# Design review: a nanobody against a bacterial cupin domain

The starting design was a nanobody (VHH) set against the strands of a bacterial cupin domain-containing protein, possibly one domain of a longer chain.

Target sequence: MGSSLERIISTGQTTPAGEWYDQDTDEWVILLQGEAEISYADGSTIKLGKGDYVFIPAHQKHRIEYTTSEPACLWLAVHVNKGNPERN

Starting nanobody: QVQLVESGGGSVQAGGSLRLSCAASGSISDFELMAWFRQAPGKGREGVAVIFLETLYADAVKGRFTISQDNAKNTLYLQMNSLKPEDTAMYYCAAADSLETGNPFTSEEGIQYWGQGTQVTVSS

In silico complex, binder last:
């Protein structure tokens, strides 16, 4: 289906305490530069280094715990509708 | 059932060029990721060029290598220019049709299909 691509630069920003991202679309995220950490509402975390990608389904709450400023983080985010199990 | 077969490897002097091909038995447009990996003697296999969301390259090959695909021929290519002795390695075609998390440059995790490899040797 439709998709959109964003290039994002972050330089130490984190998600404010008690706040979560909760998006309507599925998302691929790849970190092209820097280091970062994402946490999920279930308490799990993933650390990202250069080249690491992750798929985040729609409405999976997540927050940015850490981003580096030297080097700055360069993100590539692609928002897509990944196929529903019922699309066959 | 997917088969990947590489060709085009060989020996070349530093500064030279080679073009690798990877013929696939199925439609390459169905993969979420296609890539070239390489393995130098005594080292792990590493990704050098990837078609995933967009075309991505390892830092060591940026500006020198170009990955491309021809869907009509079900073929993935790697154009390698300005070759250096450190590019000497076995080069593998790789593909995945389902991904979740990983790193296409530093990890074989998530790769589902591999070719047999083609040797590239660059002499100084």
């Amino acid at each position: 289906m439709g998709s959109s691509l964003e290039r994002i630069i972050s330089t130490g920003q984190t998600t404010p305490a008690g706040e979560w991202y909760d998006q309507d679309t599925d998302e691929w995220v790849i970190l092209l530069q820097g280091e970062a950490e994402i946490s999920y509402a279930d308490g799990s975390t993933i650390k990202l280094g250069k080249g690491d990608y992750v798929f985040i389904p729609a409405h999976q709450k997540h927050r940015i715990e850490y981003t580096t400023s030297e080097p700055a983080c360069l993100w590539l985010a692609v928002h897509v509708n990944k196929g529903n199990p019922e699309r066959n | 059932q997917v088969q990947l077969v590489e060709s085009g490897g060989g020996s070349v002097q530093a500064g030279g060029s080679l073009r690798l091909s990877c013929a696939a038995s199925g439609s390459i447009s169905d993969f979420e990721l296609m890539a070239w990996f390489r393995q130098a003697p005594g080292k792990g296999r590493e990704g050098v060029a990837v078609i995933f969301l967009e075309t991505l390259y390892a830092d060591a090959v940026k500006g020198r290598f170009t990955i491309s695909q021809d869907n009509a021929k079900n073929t993935l290519y790697l154009q390698m220019n300005s070759l250096k002795p450190e590019d000497t390695a076995m080069y593998y075609c790789a593909a995945a049709d389902s991904l979740e998390t990983g790193n296409p440059f530093t990890s074989e995790e998530g790769i589902q299909y591999w070719g047999q490899g083609t040797q590239v040797t660059v002499s100084s």

Numbering runs sequentially along each chain, not by an antibody scheme. All structures and binding effects here are model predictions, and experiments might show otherwise.

The binder's CDR3 ran alongside a target strand, with Glu100 and Gly102 forming backbone hydrogen bonds to target Phe55 and Tyr53. Binder Glu32, Phe52, Leu53 and Leu99 gathered around target Trp28. In CDR2, Glu54 and Asp59 made salt bridges to target Arg7 and Lys50, respectively.

## 1. Positions 101 and 102

Asparagine in place of Thr101 and tyrosine in place of Gly102 had a strongly negative predicted effect. Both CDR3 residues had hydrogen-bonded to the backbone of target Tyr53, and the threonine had also touched target Val54. The variant could not be placed reliably. A large ring may not fit where the backbones run so close, though either substitution could be responsible.

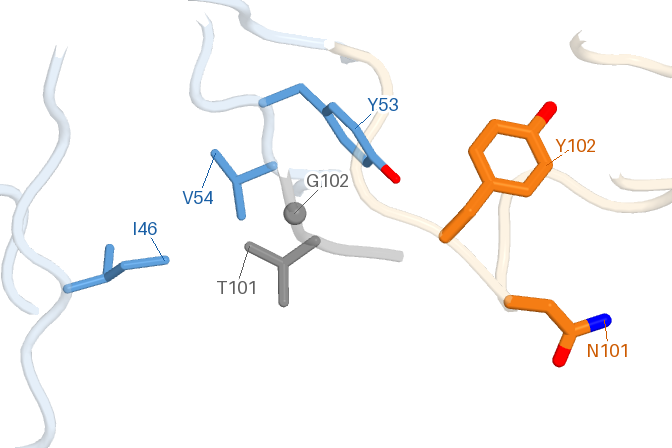
Asn101 and Tyr102 laid onto the earlier pose near target Ile46, Tyr53 and Val54, with old side chains gray, new ones orange and target residues blue. Each close-up shows one of several predicted models, with close polar atoms joined by dashes; the text follows the consensus of the predictions, so the two can differ.

## 2. Positions 99 and 102

With glycine in place of Leu99 and arginine in place of Gly102, the predicted effect was sharply negative. No dependable binding geometry emerged. The pair removed a hydrophobic side chain from target Trp28 and Tyr53 while adding charged bulk at the backbone pairing, and either could have hurt.

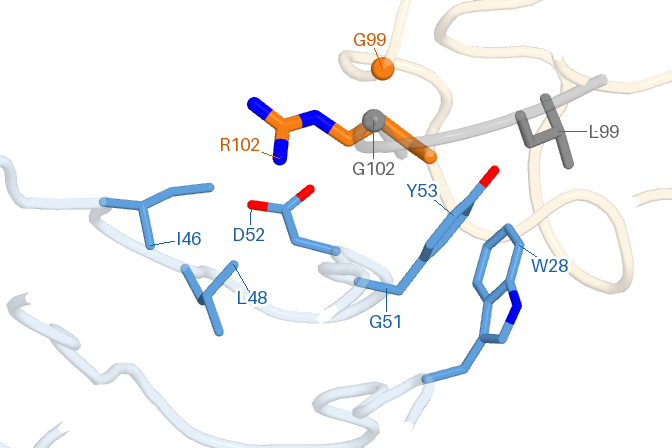
Gly99 and Arg102 with target Trp28, Asp52, Tyr53 and nearby residues.

## 3. Positions 52 and 56

This step put aspartate in place of Phe52 and methionine in place of Leu56, and the predicted effect was very negative. In CDR2, the phenylalanine had rested against target Trp28 and Tyr53, and the leucine against target Leu32. The variant's placement was uncertain. A carboxylate among aromatic rings seems the likelier problem, since methionine stays hydrophobic.

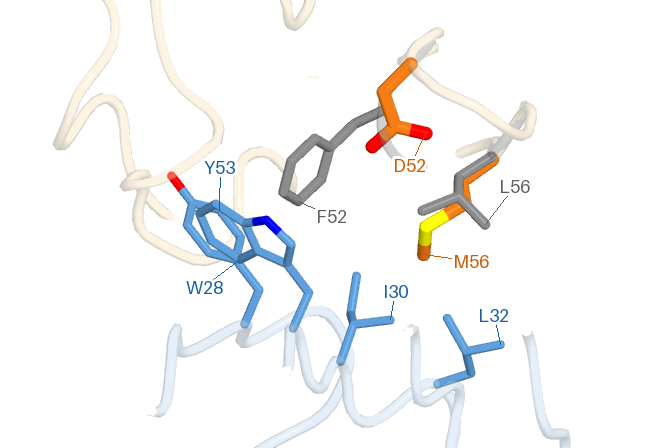
Asp52 and Met56 laid onto the earlier pose beside target Trp28, Ile30, Leu32 and Tyr53.

## 4. Positions 100 and 101

Isoleucine in place of Glu100, together with lysine in place of Thr101, had a positive predicted effect. Ile100 kept the backbone bond to target Phe55. Lys101 gave up the threonine's hydrogen bond but lay against target Ile46 as well as Val54, and binder Leu53 newly reached target Leu76.

Isoleucine favors an extended backbone, and lysine's long hydrocarbon stem can cover nonpolar surface, so either may have helped. Both were carried into the running best.

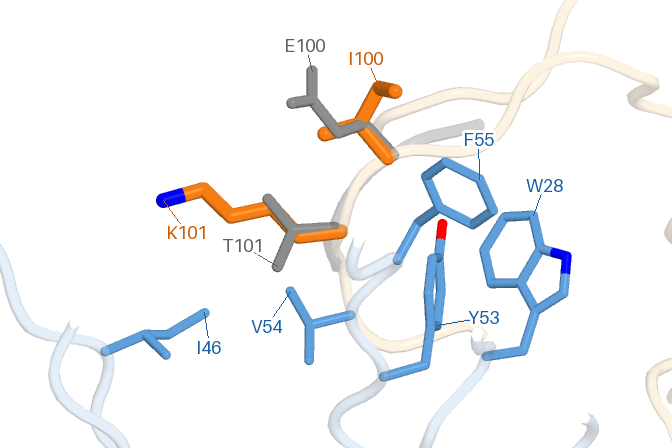
Ile100 and Lys101 beside target Ile46, Tyr53, Val54 and Phe55.

## 5. Positions 98 and 104

The predicted effect of arginine in place of Ser98 and valine in place of Pro104 was positive. In CDR3, the proline had touched only target Tyr53. Valine also met target Ile30 and Gly51 and formed a backbone hydrogen bond with the latter, which binder Phe105 now touched too. Arg98 lay against target Arg87, whereas the serine had no lasting contact.

Valine has the backbone NH that proline lacks, so extended strand pairing is a plausible explanation, although the substitutions were not separated. Both joined the running best.

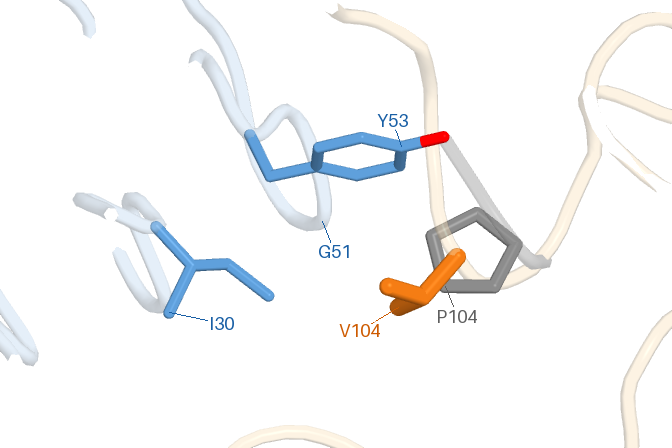
Valine in place of Pro104, with target Ile30, Gly51 and Tyr53.

## 6. Positions 32 and 105

Tryptophan in place of Glu32 and glutamine in place of Phe105 produced a large negative predicted effect. In the running best, this CDR1 glutamate touched target Trp28 and formed a salt bridge with target Arg87, while Phe105 covered target Gly51. The variant found no reliable position, perhaps through losing the charge pair, the aromatic cover or both.

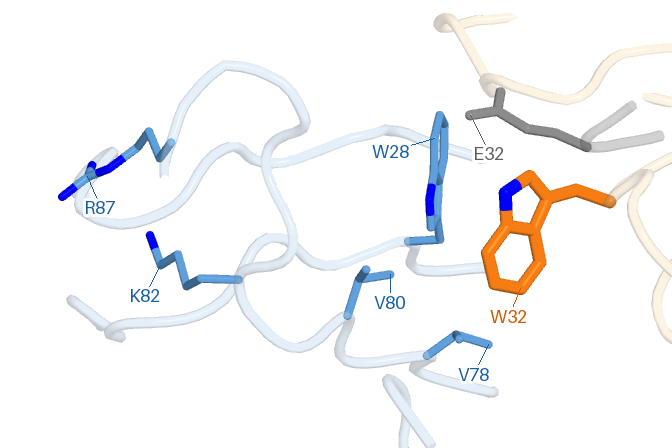
Tryptophan in place of Glu32, near target Trp28, Lys82 and Arg87.

## 7. Position 103

For histidine in place of Asn103, the predicted effect was negative. Histidine kept the hydrogen bond to the backbone of target Lys50 and stayed against target Gly51, but touched target Asp52 without asparagine's hydrogen bond. Binder Phe105 also lost contact with target Gly51. This lone substitution suggests that a compact amide suits the site better than a ring.

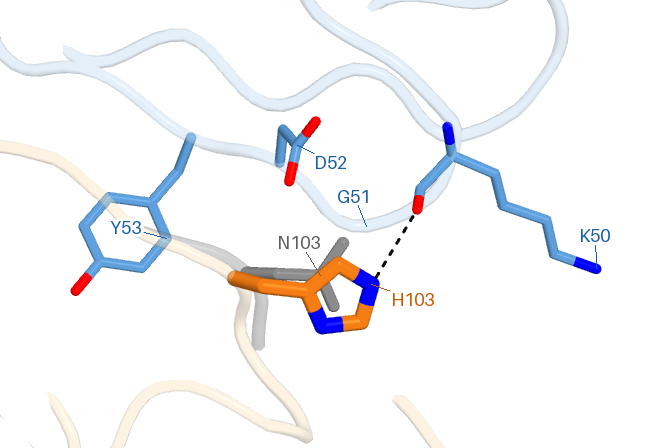
Histidine in place of Asn103, with target Lys50, Gly51, Asp52 and Tyr53.

## 8. Positions 32 and 56

When lysine went in place of Glu32 and threonine in place of Leu56, the predicted effect was strongly negative. The complex could not be modelled with confidence. Lysine reversed the charge that had paired with target Arg87, and threonine offered less hydrophobic surface for target Leu32. Their separate costs remained unknown.

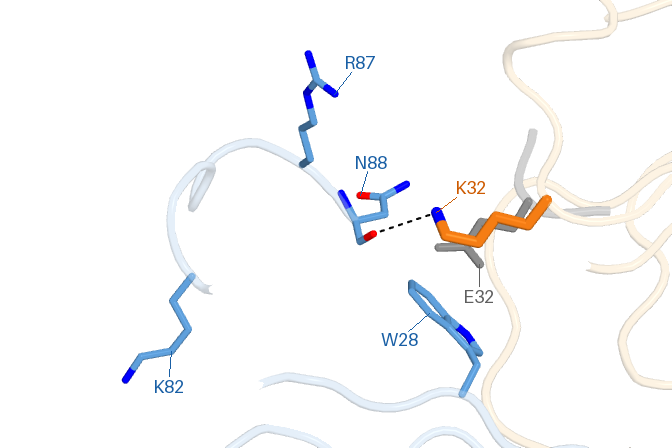
Lysine in place of Glu32, near target Trp28, Lys82, Arg87 and Asn88.

## 9. Position 110

Proline in place of Gly110 gave a positive predicted effect. The glycine had no persistent target contact and the proline only grazed target Tyr53, so contacts hardly explain the gain. Proline may have stiffened CDR3 in a useful shape. It became part of the running best.

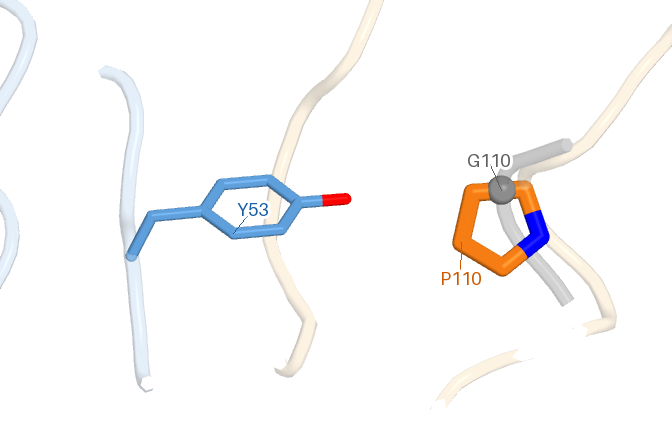
Proline in place of Gly110, with target Tyr53.

## 10. Position 104

With histidine in place of Val104, the predicted effect was heavily negative. Valine had fitted against target Ile30, Gly51 and Tyr53, and the variant had no trustworthy placement. Histidine can still donate a backbone hydrogen bond, so its larger, more polar side chain was the probable obstacle.

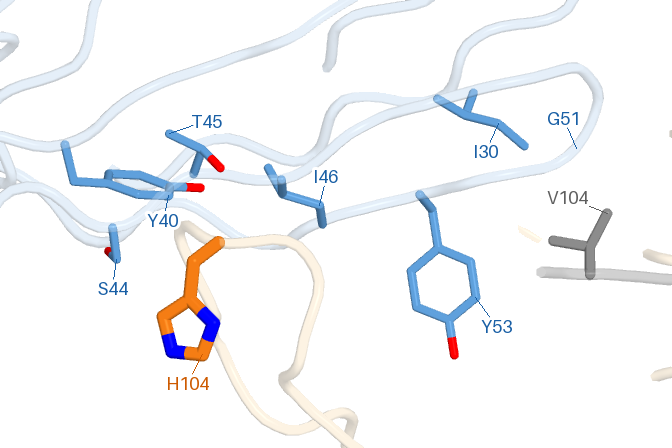
His104 laid onto the earlier pose, near target Ile30, Ile46, Gly51 and Tyr53.

## 11. Positions 53 and 100

Glycine in place of Leu53 and leucine in place of Ile100 had a negative predicted effect. Binder Leu53 had bridged target Trp28, Leu76 and Val78, whereas glycine merely brushed target Leu5. Leu100 kept the backbone bond to target Phe55 and also nestled against that residue. The lost hydrophobic contacts in CDR2 therefore seem the likelier cause.

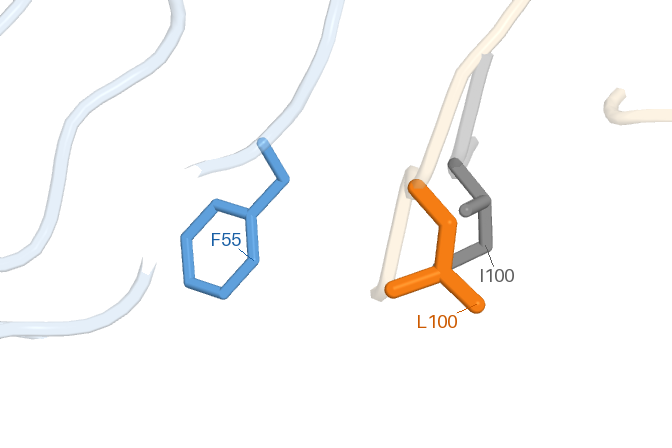
Leucine in place of Ile100, beside target Phe55.

## 12. Positions 101 and 104

A strongly negative predicted effect followed from asparagine in place of Lys101 and glutamate in place of Val104. The binding geometry was left unresolved. Asparagine lacks the long stem that had reached target Ile46 and Val54, and glutamate would bring charge beside target Ile30. The latter fits the apparent dislike of polar bulk in step 10.

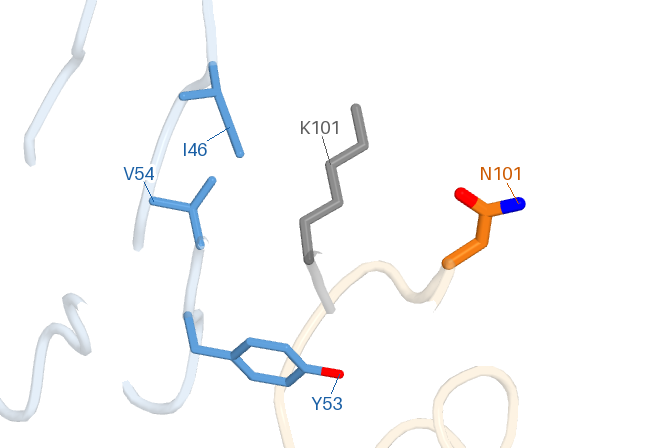
Asn101 laid onto the earlier pose, with target Ile46, Tyr53 and Val54.

## 13. Positions 100 and 102

Methionine in place of Ile100 and threonine in place of Gly102 made the predicted effect sharply negative. The old residues had paired with the backbones of target Phe55 and Tyr53, and the variant could not be positioned reliably. Even a modest side chain may crowd position 102, though methionine's share is unknown.

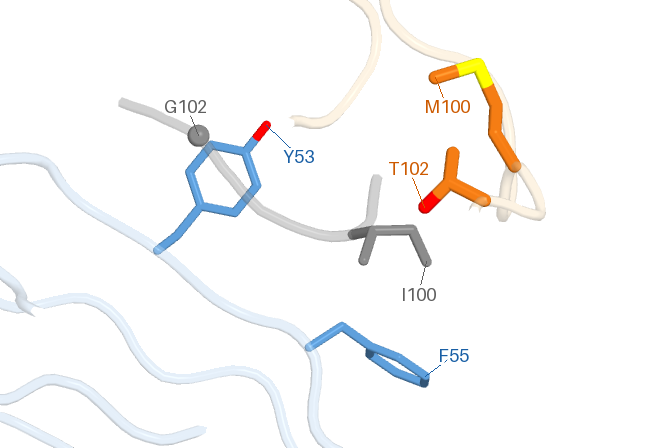
Met100 and Thr102 laid onto the earlier pose, beside target Tyr53 and Phe55.

## 14. Positions 54 and 59

The predicted effect was very negative for arginine in place of Glu54 and proline in place of Asp59. These substitutions removed the CDR2 acids that had paired with target Arg7 and Lys50, and no convincing complex resulted. Arginine could also repel target Arg7, while proline might distort the binder's backbone.

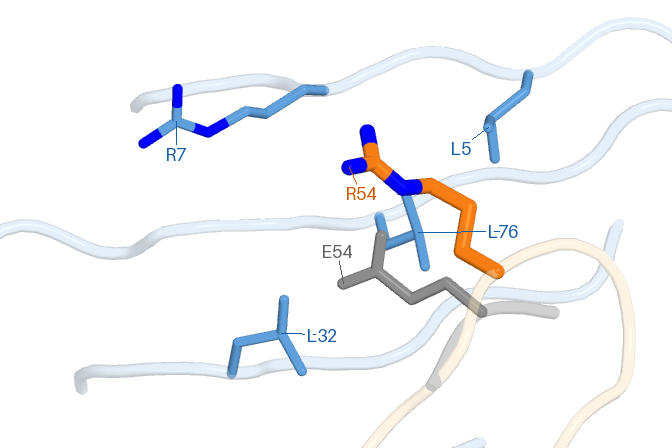
Arginine in place of Glu54, near target Leu5, Arg7, Leu32 and Leu76.

## 15. Positions 100 and 102

This step combined valine in place of Ile100 with tyrosine in place of Gly102, for a large negative predicted effect. The variant's position on the target was indeterminate. Valine resembles isoleucine and should be able to keep the backbone bond to target Phe55, so suspicion falls mainly on the ring added at the pairing with target Tyr53.

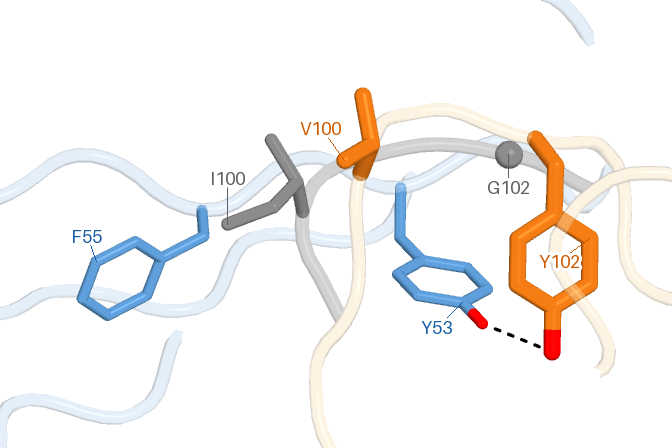
Val100 and Tyr102 with target Tyr53 and Phe55.

## 16. Positions 52 and 102

Tryptophan in place of Phe52, alongside tyrosine in place of Gly102, had a strongly negative predicted effect. Binder Phe52 had by now been touching target Ile30 as well as Trp28 and Tyr53. No reliable arrangement was found. Tryptophan may be too large there, but every variant lacking Gly102 had fared this poorly, so the step says little about position 52.

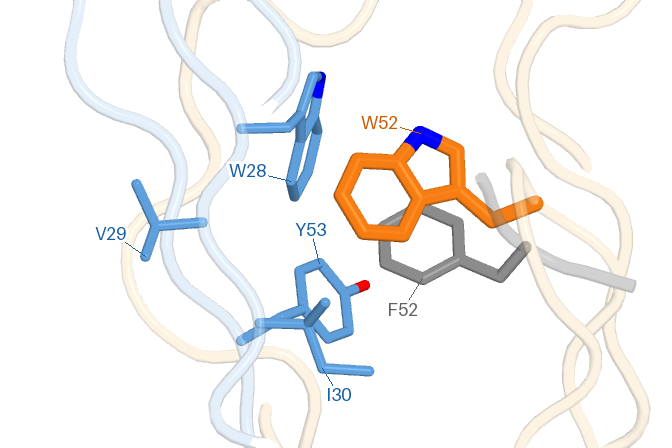
Tryptophan in place of Phe52, with target Trp28, Val29, Ile30 and Tyr53.

## 17. Positions 99 and 103

With valine in place of Leu99 and serine in place of Asn103, the predicted effect was heavily negative. The variant's placement was doubtful. Both side chains became shorter, so valine may have fallen short of target Trp28 and Tyr53, and serine may have been unable to bridge target Lys50 and Asp52.

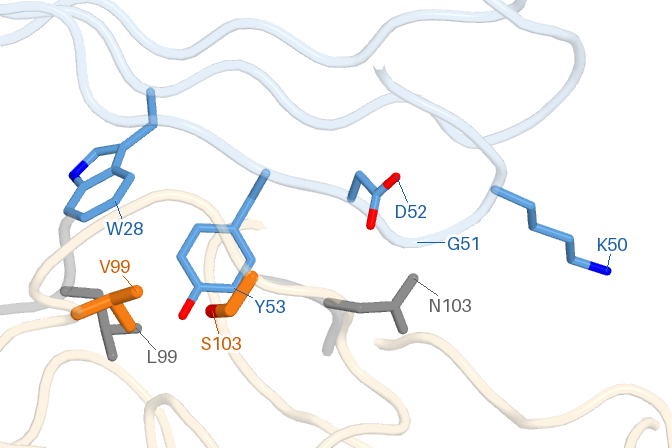
Val99 and Ser103 laid onto the earlier pose, near target Trp28, Lys50, Asp52 and Tyr53.

## The best design

The best design came from step 9 and carried Arg98, Ile100, Lys101, Val104 and Pro110, all in CDR3.

Final sequence: QVQLVESGGGSVQAGGSLRLSCAASGSISDFELMAWFRQAPGKGREGVAVIFLETLYADAVKGRFTISQDNAKNTLYLQMNSLKPEDTAMYYCAAADRLIKGNVFTSEEPIQYWGQGTQVTVSS

It was predicted to be far better than the start, with moderate confidence in the interface. The earlier contacts of binder Glu32 and Arg98 with target Arg87 did not persist in the final model, and framework Lys62 sat near the like-charged target Lys50.

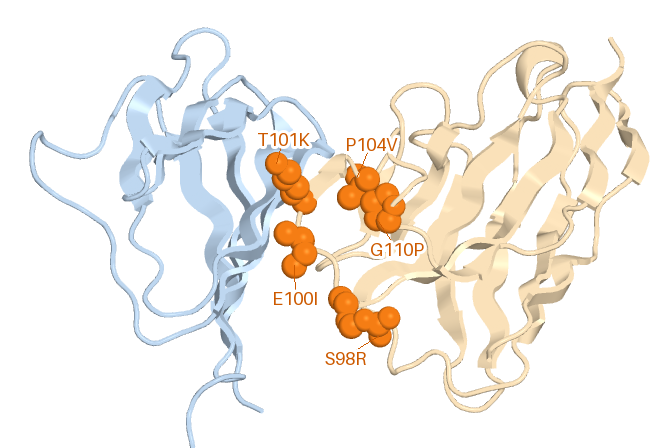
The whole final complex, target pale blue and binder pale orange, with side chains changed from the start as orange spheres.

## What this target wants

The predictions favor a CDR3 whose backbone pairs with target Phe55, Tyr53 and Gly51 through binder positions 100, 102 and 104. The preferred pattern was isoleucine at 100, a long stem at 101 for target Ile46 and Val54, glycine at 102, asparagine at 103 and a small hydrophobic residue with a free backbone NH at 104. Proline at 110 helped with little direct contact.

They also favor keeping hydrophobic Phe52, Leu53 and Leu99 around target Trp28, Leu56 against target Leu32, and acids at 54 and 59 facing target Arg7 and Lys50. These preferences are less certain because they rest on paired substitutions.

The predictions argue against polar bulk at 104 and histidine at 103, each tested alone. From paired substitutions, they also discourage any side chain at 102, shrinking or charging the hydrophobic cluster, and reversing the acids at 32 or 54.